Designing a nanobody against a DUF1878 protein

The nanobody covers a mostly helical surface of a DUF1878 domain-containing protein from Bacillaceae, where acidic side chains mingle with nonpolar patches. All structures and binding effects here, however believable, are computed rather than measured.

Target sequence: MKQSAMEQRIAELEETVDYLLFRQELLFSNTSIDRVLYEYGIKREQYDRIILLMTDYEESIVEKKSVNHYAFEEAIYGIVPEQAGNHQFAEYLTRVFWENDCCQNVFKELYAMELYSL

Starting nanobody: QVQLVESGGGVVQAGGSLRLSCAASGSTSNIYSMAWYRQAPGNVRRLVAAIFTGTGLINYEDSVRGRFTISRDNAENTVSLQMNSLKPEDTAIYYCNVLQTRGGISDYKVSWGQGTQVTVSS

The predicted pose of the binder on its target:
Amino acid sequence: MKQSAMEQRIAELEETVDYLLFRQELLFSNTSIDRVLYEYGIKREQYDRIILLMTDYEESIVEKKSVNHYAFEEAIYGIVPEQAGNHQFAEYLTRVFWENDCCQNVFKELYAMELYSL
Amino acid sequence: QVQLVESGGGVVQAGGSLRLSCAASGSTSNIYSMAWYRQAPGNVRRLVAAIFTGTGLINYEDSVRGRFTISRDNAENTVSLQMNSLKPEDTAIYYCNVLQTRGGISDYKVSWGQGTQVTVSS
Repeated sequence: MKQSAMEQRIAELEETVDYLLFRQELLFSNTSIDRVLYEYGIKREQYDRIILLMTDYEESIVEKKSVNHYAFEEAIYGIVPEQAGNHQFAEYLTRVFWENDCCQNVFKELYAMELYSL
Repeated sequence: QVQLVESGGGVVQAGGSLRLSCAASGSTSNIYSMAWYRQAPGNVRRLVAAIFTGTGLINYEDSVRGRFTISRDNAENTVSLQMNSLKPEDTAIYYCNVLQTRGGISDYKVSWGQGTQVTVSS
């Protein structure tokens, strides 16, 4: 077995183990964000990148700068290509962030929240 | 709860280097990530670099990739940003950012430092 083929197989196994450990953590914690991450098979690194994206958009909205809904969803699809074009996924993900008081202005601004009392 | 103190900012000429440091103190348990953001005049605060404790993921804004290096000292809860080959467009207030989890990875709190000014003259 060639050294590079073995190194690639080990890397693939390590990625799979990390994914399974992440799913176990989500089941244990069981917040509404965790359920969306679990249901859509989100990997740990994808979640990290989603946090960075949500934070950037939250900062823009708090500073009252315009944000682009289409660009936001395209950025989500770039992070989670398995869900490319899935508007419902992008909305649900953003809504559960709002429900957990995380970057909550993103959902309010981009999805035109109605009937939510605060 | 957590206190973040940035240091290392200043005025340098284009092509120069600076090293920013951010020390976290107080309630420093369960740090999920540490990051640097910057805010240029008339713009919003934007990510520059982030480092995640669990994954070890390091993320850089495209314009700083290869010039800036983020590093973390877990024992001292300090994050540093080595900034090389500085350009006038790097002029901004640089803010330290910390995410801490409670109970679960999706239950987190964000804390910001007060910022340190970096000015790069041409």

Residues are numbered sequentially along each chain, not by an antibody scheme. Each variant is built on the current lead, initially the starting nanobody, and compared with it. Substitutions are always in the binder.

What happens with lysine in place of Ser106 and tryptophan in place of Tyr108, both in CDR3?

Prediction: The pair is expected to be very damaging. Ser106 hydrogen-bonds to the target's Thr31 and Asp34 and touches Ile33, while Tyr108 rests on its Cys102. The variant has no reliable docking position. Both replacements are larger, so crowding is possible.

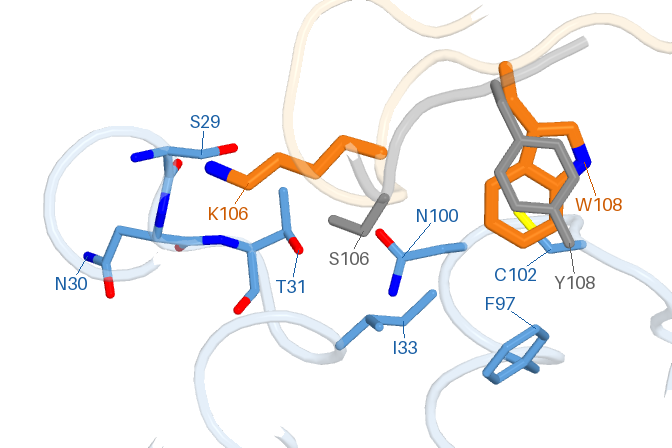
Lys106 and Trp108 overlaid on the lead's pose near target Thr31, Ile33 and Cys102, with old side chains gray, new ones orange and target residues blue. Dashes in these pictures mark polar contacts in a single prediction; some don't hold up in repeat predictions, and the text doesn't count them.

What about histidine in place of Ser106, again with tryptophan in place of Tyr108?

Prediction: This is a far poorer predicted binder, with an uncertain placement. Histidine's ring may not fit where serine's hydroxyl meets the target, but the shared tryptophan could explain both results.

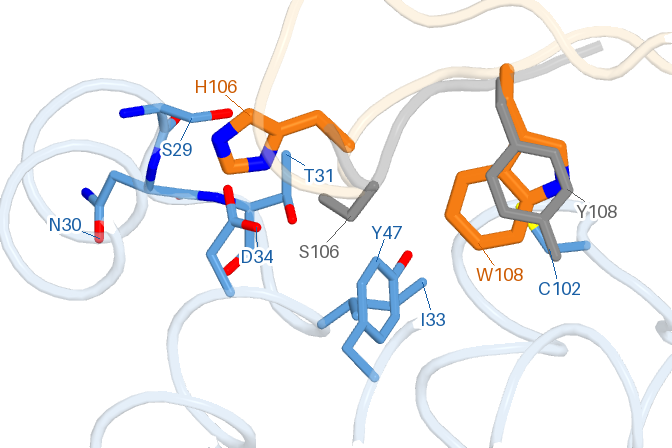
His106 and Trp108 overlaid on the lead's pose near target Thr31, Asp34 and Cys102.

How does serine in place of Thr55, in CDR2, fare?

Prediction: It is expected to be a stronger binder and becomes the current lead. Serine drops a methyl group but keeps the hydroxyl and, like threonine, lies against the target's Arg44 and hydrogen-bonds to Asp48. These unchanged contacts do not explain the gain.

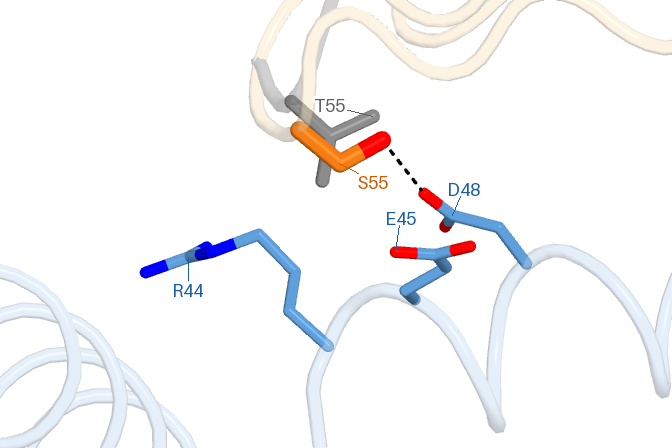
Serine replacing Thr55, beside target Arg44, Glu45 and Asp48.

What does aspartate in place of Tyr108 do?

Prediction: The variant is predicted to bind far worse, and its position on the target is unresolved. A ring that covers the target's Cys102 gives way to a short, charged group, which may be costly to bury there.

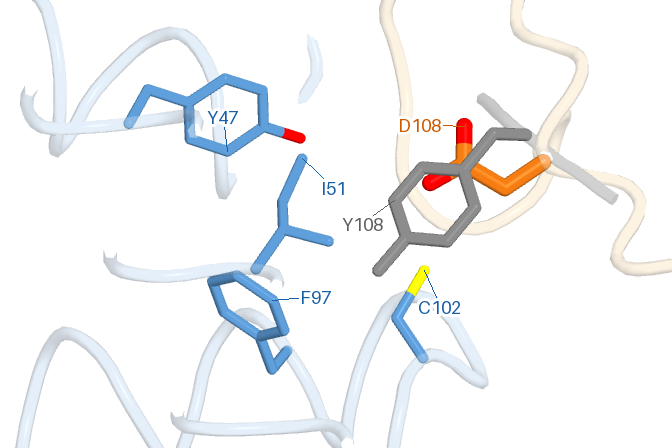
Asp108 overlaid on the lead's pose near target Tyr47, Ile51, Phe97 and Cys102.

And leucine in place of Asn59, in CDR2?

Prediction: It is expected to be a much weaker binder. Asparagine hydrogen-bonds to the target's Arg49 and touches Leu52, whereas leucine only leans on Arg49. Elsewhere, binder Tyr37 moves from target Thr55 to Asp56, and binder Tyr108 gains target Ile51. Binder Tyr32 stops packing on target Asp48, and binder Gly42 loses its bond to target Lys65. Removing the polar amide seems to shift the whole fit.

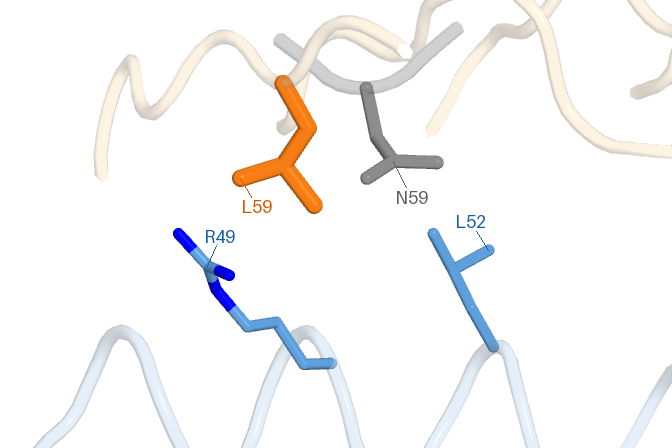
Leucine replacing Asn59, beside target Arg49 and Leu52.

What comes of isoleucine in place of Gly54, in CDR2, with leucine in place of Ile105, in CDR3?

Prediction: Together they are predicted to be highly damaging, leaving no dependable model of the complex. Gly54 only grazes the target's Arg44, while Ile105 nestles against its Phe22, Leu26 and Tyr47. Either lost glycine flexibility or altered branching at 105 could be responsible.

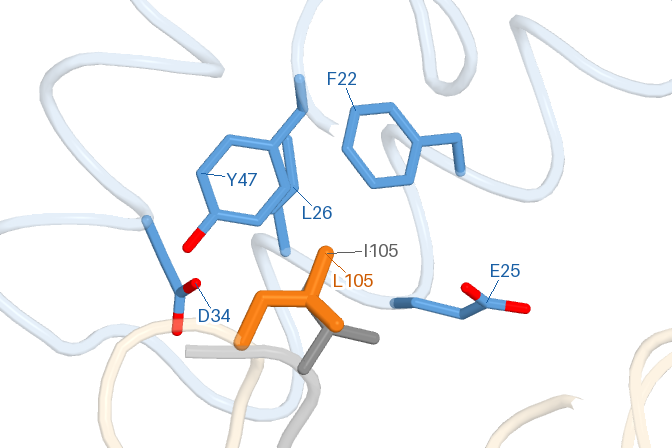
Leucine replacing Ile105, among target Phe22, Leu26 and Tyr47.

How about isoleucine in place of Ala50, in CDR2, and aspartate in place of Gly104, in CDR3?

Prediction: This variant is a much poorer predicted binder, with no clear binding mode. Ala50 touches the target's Leu52, and Gly104 brushes its Ser29. Both sites gain bulk, and one gains a negative charge facing an acidic target, so the cause is ambiguous.

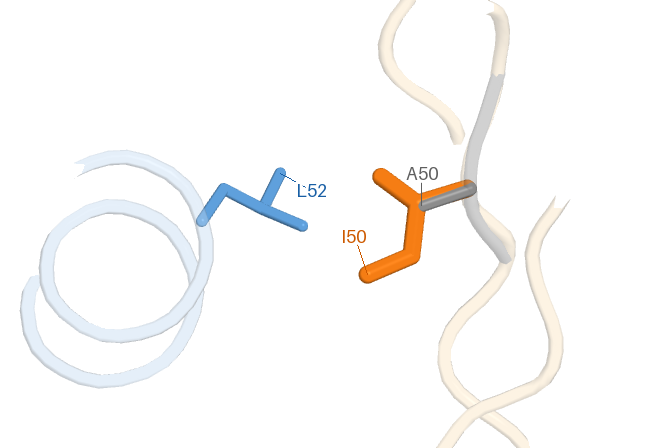
Ile50 overlaid on the lead's pose beside target Leu52.

What follows from phenylalanine in place of Leu57, in CDR2, with leucine in place of Ile105?

Prediction: The variant is expected to bind far worse and cannot be placed reliably. Leu57 lies along the target's Glu45 and Arg49, and Ile105 occupies the nonpolar patch around its Phe22. Leucine at 105 recurs, which makes it a suspect, though it is never tested alone.

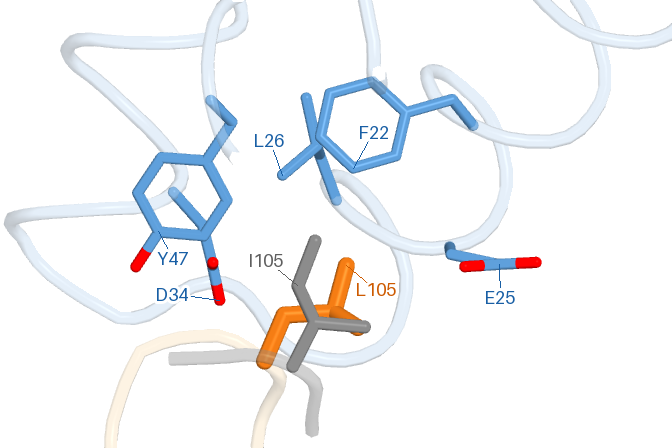
Leucine replacing Ile105, with target Phe22, Glu25, Leu26 and Tyr47.

What of leucine in place of Phe52, in CDR2, and phenylalanine in place of Tyr108?

Prediction: The combination is predicted to be severely damaging, and its docking is uncertain. Phe52 spreads over the target's Asp48 and Leu52, and Tyr108 meets its Cys102. Losing the ring at 52, the hydroxyl at 108, or both may matter.

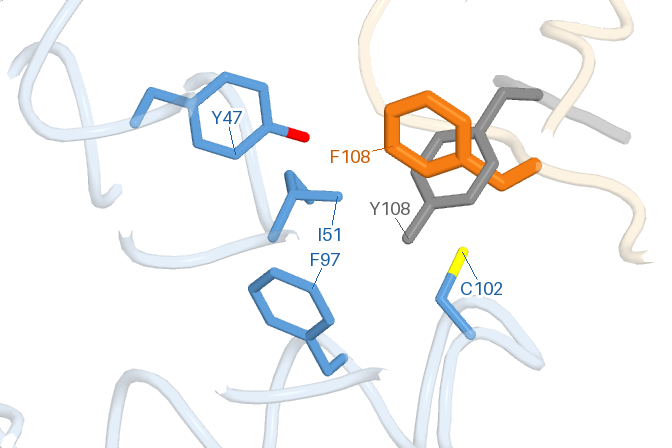
Phenylalanine replacing Tyr108, near target Tyr47, Ile51, Phe97 and Cys102.

What does glutamine in place of Ser106 do by itself?

Prediction: It is expected to be a far weaker binder, with no trustworthy pose. Glutamine can form hydrogen bonds but is much longer than serine, which suggests that space beside the target's Thr31, Ile33 and Asp34 is tight.

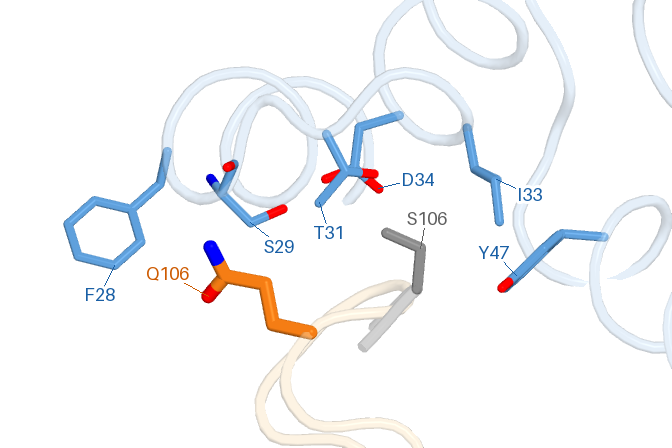
Gln106 overlaid on the lead's pose near target Thr31, Ile33 and Asp34.

How does tyrosine in place of Leu57 compare?

Prediction: It is predicted to be tolerated, with about the same binding, and is not carried forward. The ring keeps leucine's contacts with the target's Glu45 and Arg49 and adds Asp48. At target Asp56, binder Arg46 gains a salt bridge while binder Leu47 loses a backbone hydrogen bond. Position 57 apparently has room for a ring.

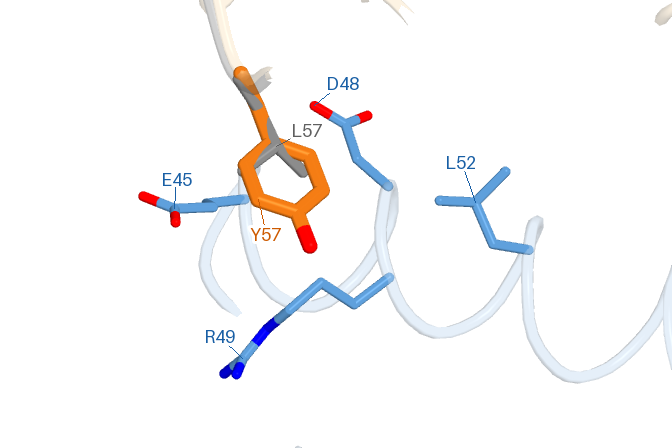
Tyrosine replacing Leu57, beside target Glu45, Asp48 and Arg49.

What happens with glycine in place of Ser106 and glutamine in place of Tyr108?

Prediction: The variant is a better predicted binder, and both substitutions enter the current lead. Glycine gives up serine's contacts with the target's Thr31 and Ile33 but bonds to Asp34 through its backbone. Glutamine keeps the contact with target Cys102 and adds a hydrogen bond to Tyr47, which loses its bond to the backbone of binder Ile105.

Binder Arg46 gains a salt bridge to target Asp56, binder Leu47 loses its bond to that residue, and binder Ala50 leaves target Leu52. The loop may settle more comfortably, but neither substitution can be credited alone.

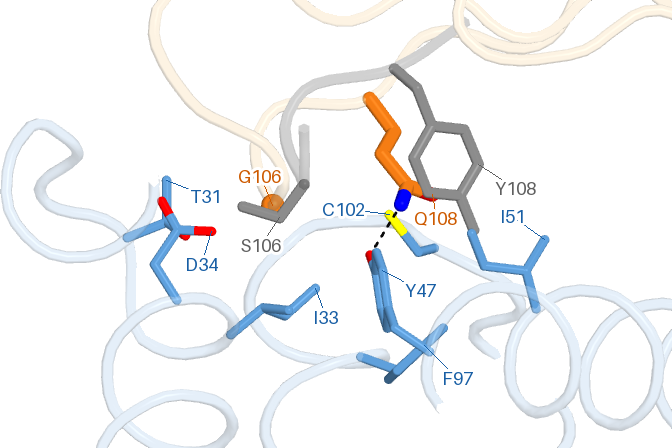
Gly106 and Gln108 replacing serine and tyrosine, near target Asp34, Tyr47 and Cys102.

What about aspartate in place of Ser55 and asparagine in place of Gly106?

Prediction: The pair is expected to bind much worse, and no convincing arrangement emerges. Ser55 hydrogen-bonds to the target's Asp48, which could repel another aspartate. Asparagine also adds bulk where the Gly106 backbone meets target Asp34. Either could be at fault.

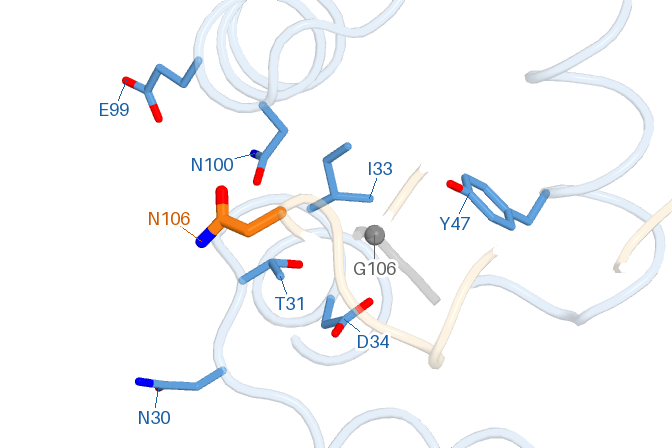
Asn106 overlaid on the lead's pose near target Thr31, Ile33 and Asp34.

How do histidine in place of Tyr32, in CDR1, and isoleucine in place of Phe52 fare?

Prediction: They make a far poorer predicted binder, whose placement is doubtful. Tyr32 contacts the target's Tyr47, Asp48 and Ile51 and hydrogen-bonds to Asp48, while Phe52 covers its Asp48 and Leu52. Smaller side chains may leave this helix poorly covered, though their effects cannot be separated.

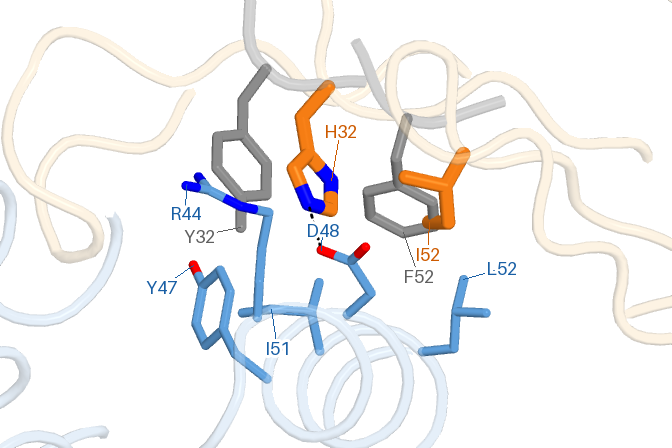
His32 and Ile52 replacing tyrosine and phenylalanine, near target Tyr47, Asp48, Ile51 and Leu52.

And histidine in place of Ser55?

Prediction: It is predicted to be strongly damaging, with no settled pose. Serine fits against the target's Arg44 and bonds to Asp48. A ring is probably too large there, consistent with serine being favored over threonine.

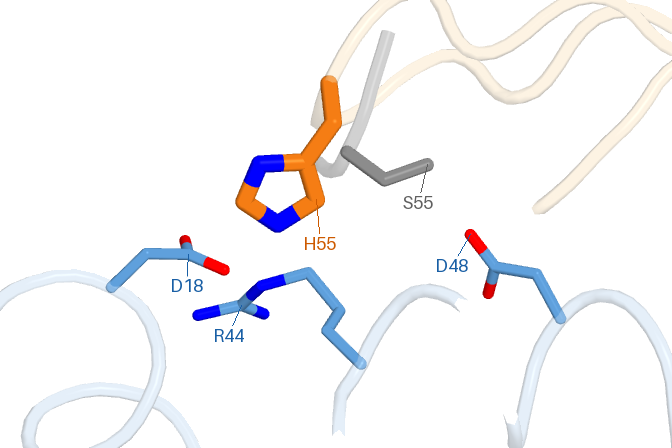
Histidine replacing Ser55, near target Asp18, Arg44 and Asp48.

What comes of proline in place of Ile105 and serine in place of Asp107, both in CDR3?

Prediction: The pair is predicted to be advantageous, and both are kept. Proline retains isoleucine's contacts in this lead with the target's Phe22, Glu25, Leu26 and Tyr47, and restores the backbone hydrogen bond to Tyr47. Asp107 only skims target Thr31, whereas serine hydrogen-bonds to target Ser29. A stiffer loop and one less negative charge could both help.

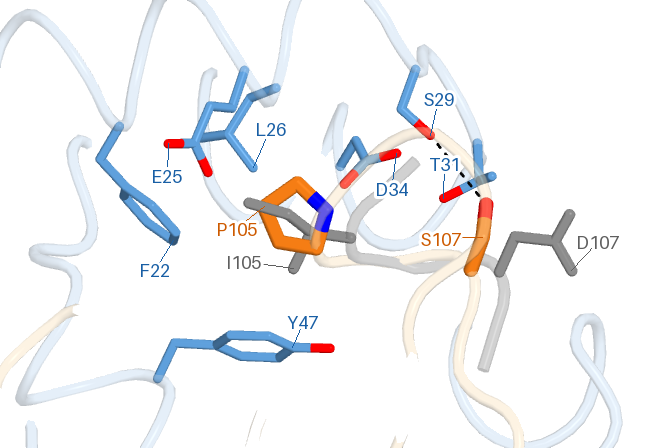
Pro105 and Ser107 replacing isoleucine and aspartate, near target Phe22, Leu26, Ser29 and Tyr47.

The best design overall carries Ser55, Pro105, Gly106, Ser107 and Gln108. It is predicted to bind far better than the starting nanobody, with a confidently modelled interface.

Final sequence: QVQLVESGGGVVQAGGSLRLSCAASGSTSNIYSMAWYRQAPGNVRRLVAAIFTGSGLINYEDSVRGRFTISRDNAENTVSLQMNSLKPEDTAIYYCNVLQTRGGPGSQKVSWGQGTQVTVSS

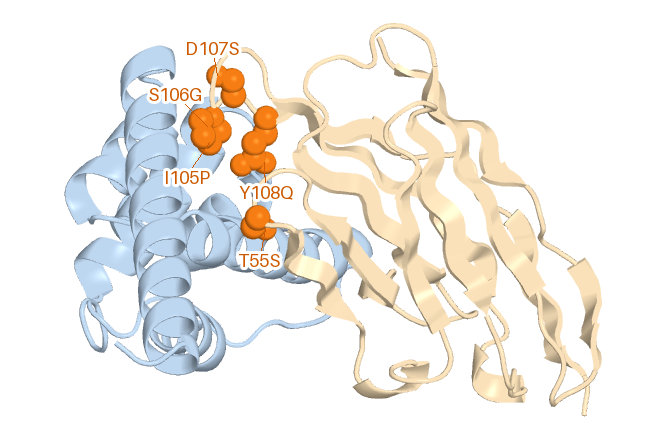
The final complex, target pale blue and binder pale orange, with side chains that differ from the start as orange spheres.

What does this target want from a binder?

In CDR3, the predictions favor proline at 105 against the target's Phe22, Leu26 and Tyr47, and glycine or serine at 106 beside its Asp34. Neutral polar groups at 107 and 108 reach target Ser29 and Tyr47. These gains come in pairs, so individual contributions remain uncertain.

Along the target helix from Arg44 to Leu52, the models favor a small hydroxyl side chain at binder position 55, leucine or tyrosine at 57, and asparagine over leucine at 59, although its bond to Arg49 is absent in the final design. The aromatic Tyr32 and Phe52 of the binder appear worth keeping. Framework residues Tyr37, Gly42, Val44, Arg45, Arg46 and Leu47, never varied, extend the interface, with the arginines pairing with target Glu59 and Asp56.

The predictions argue most directly against bulk at binder positions 55 and 106, aspartate at 108 and leucine at 59.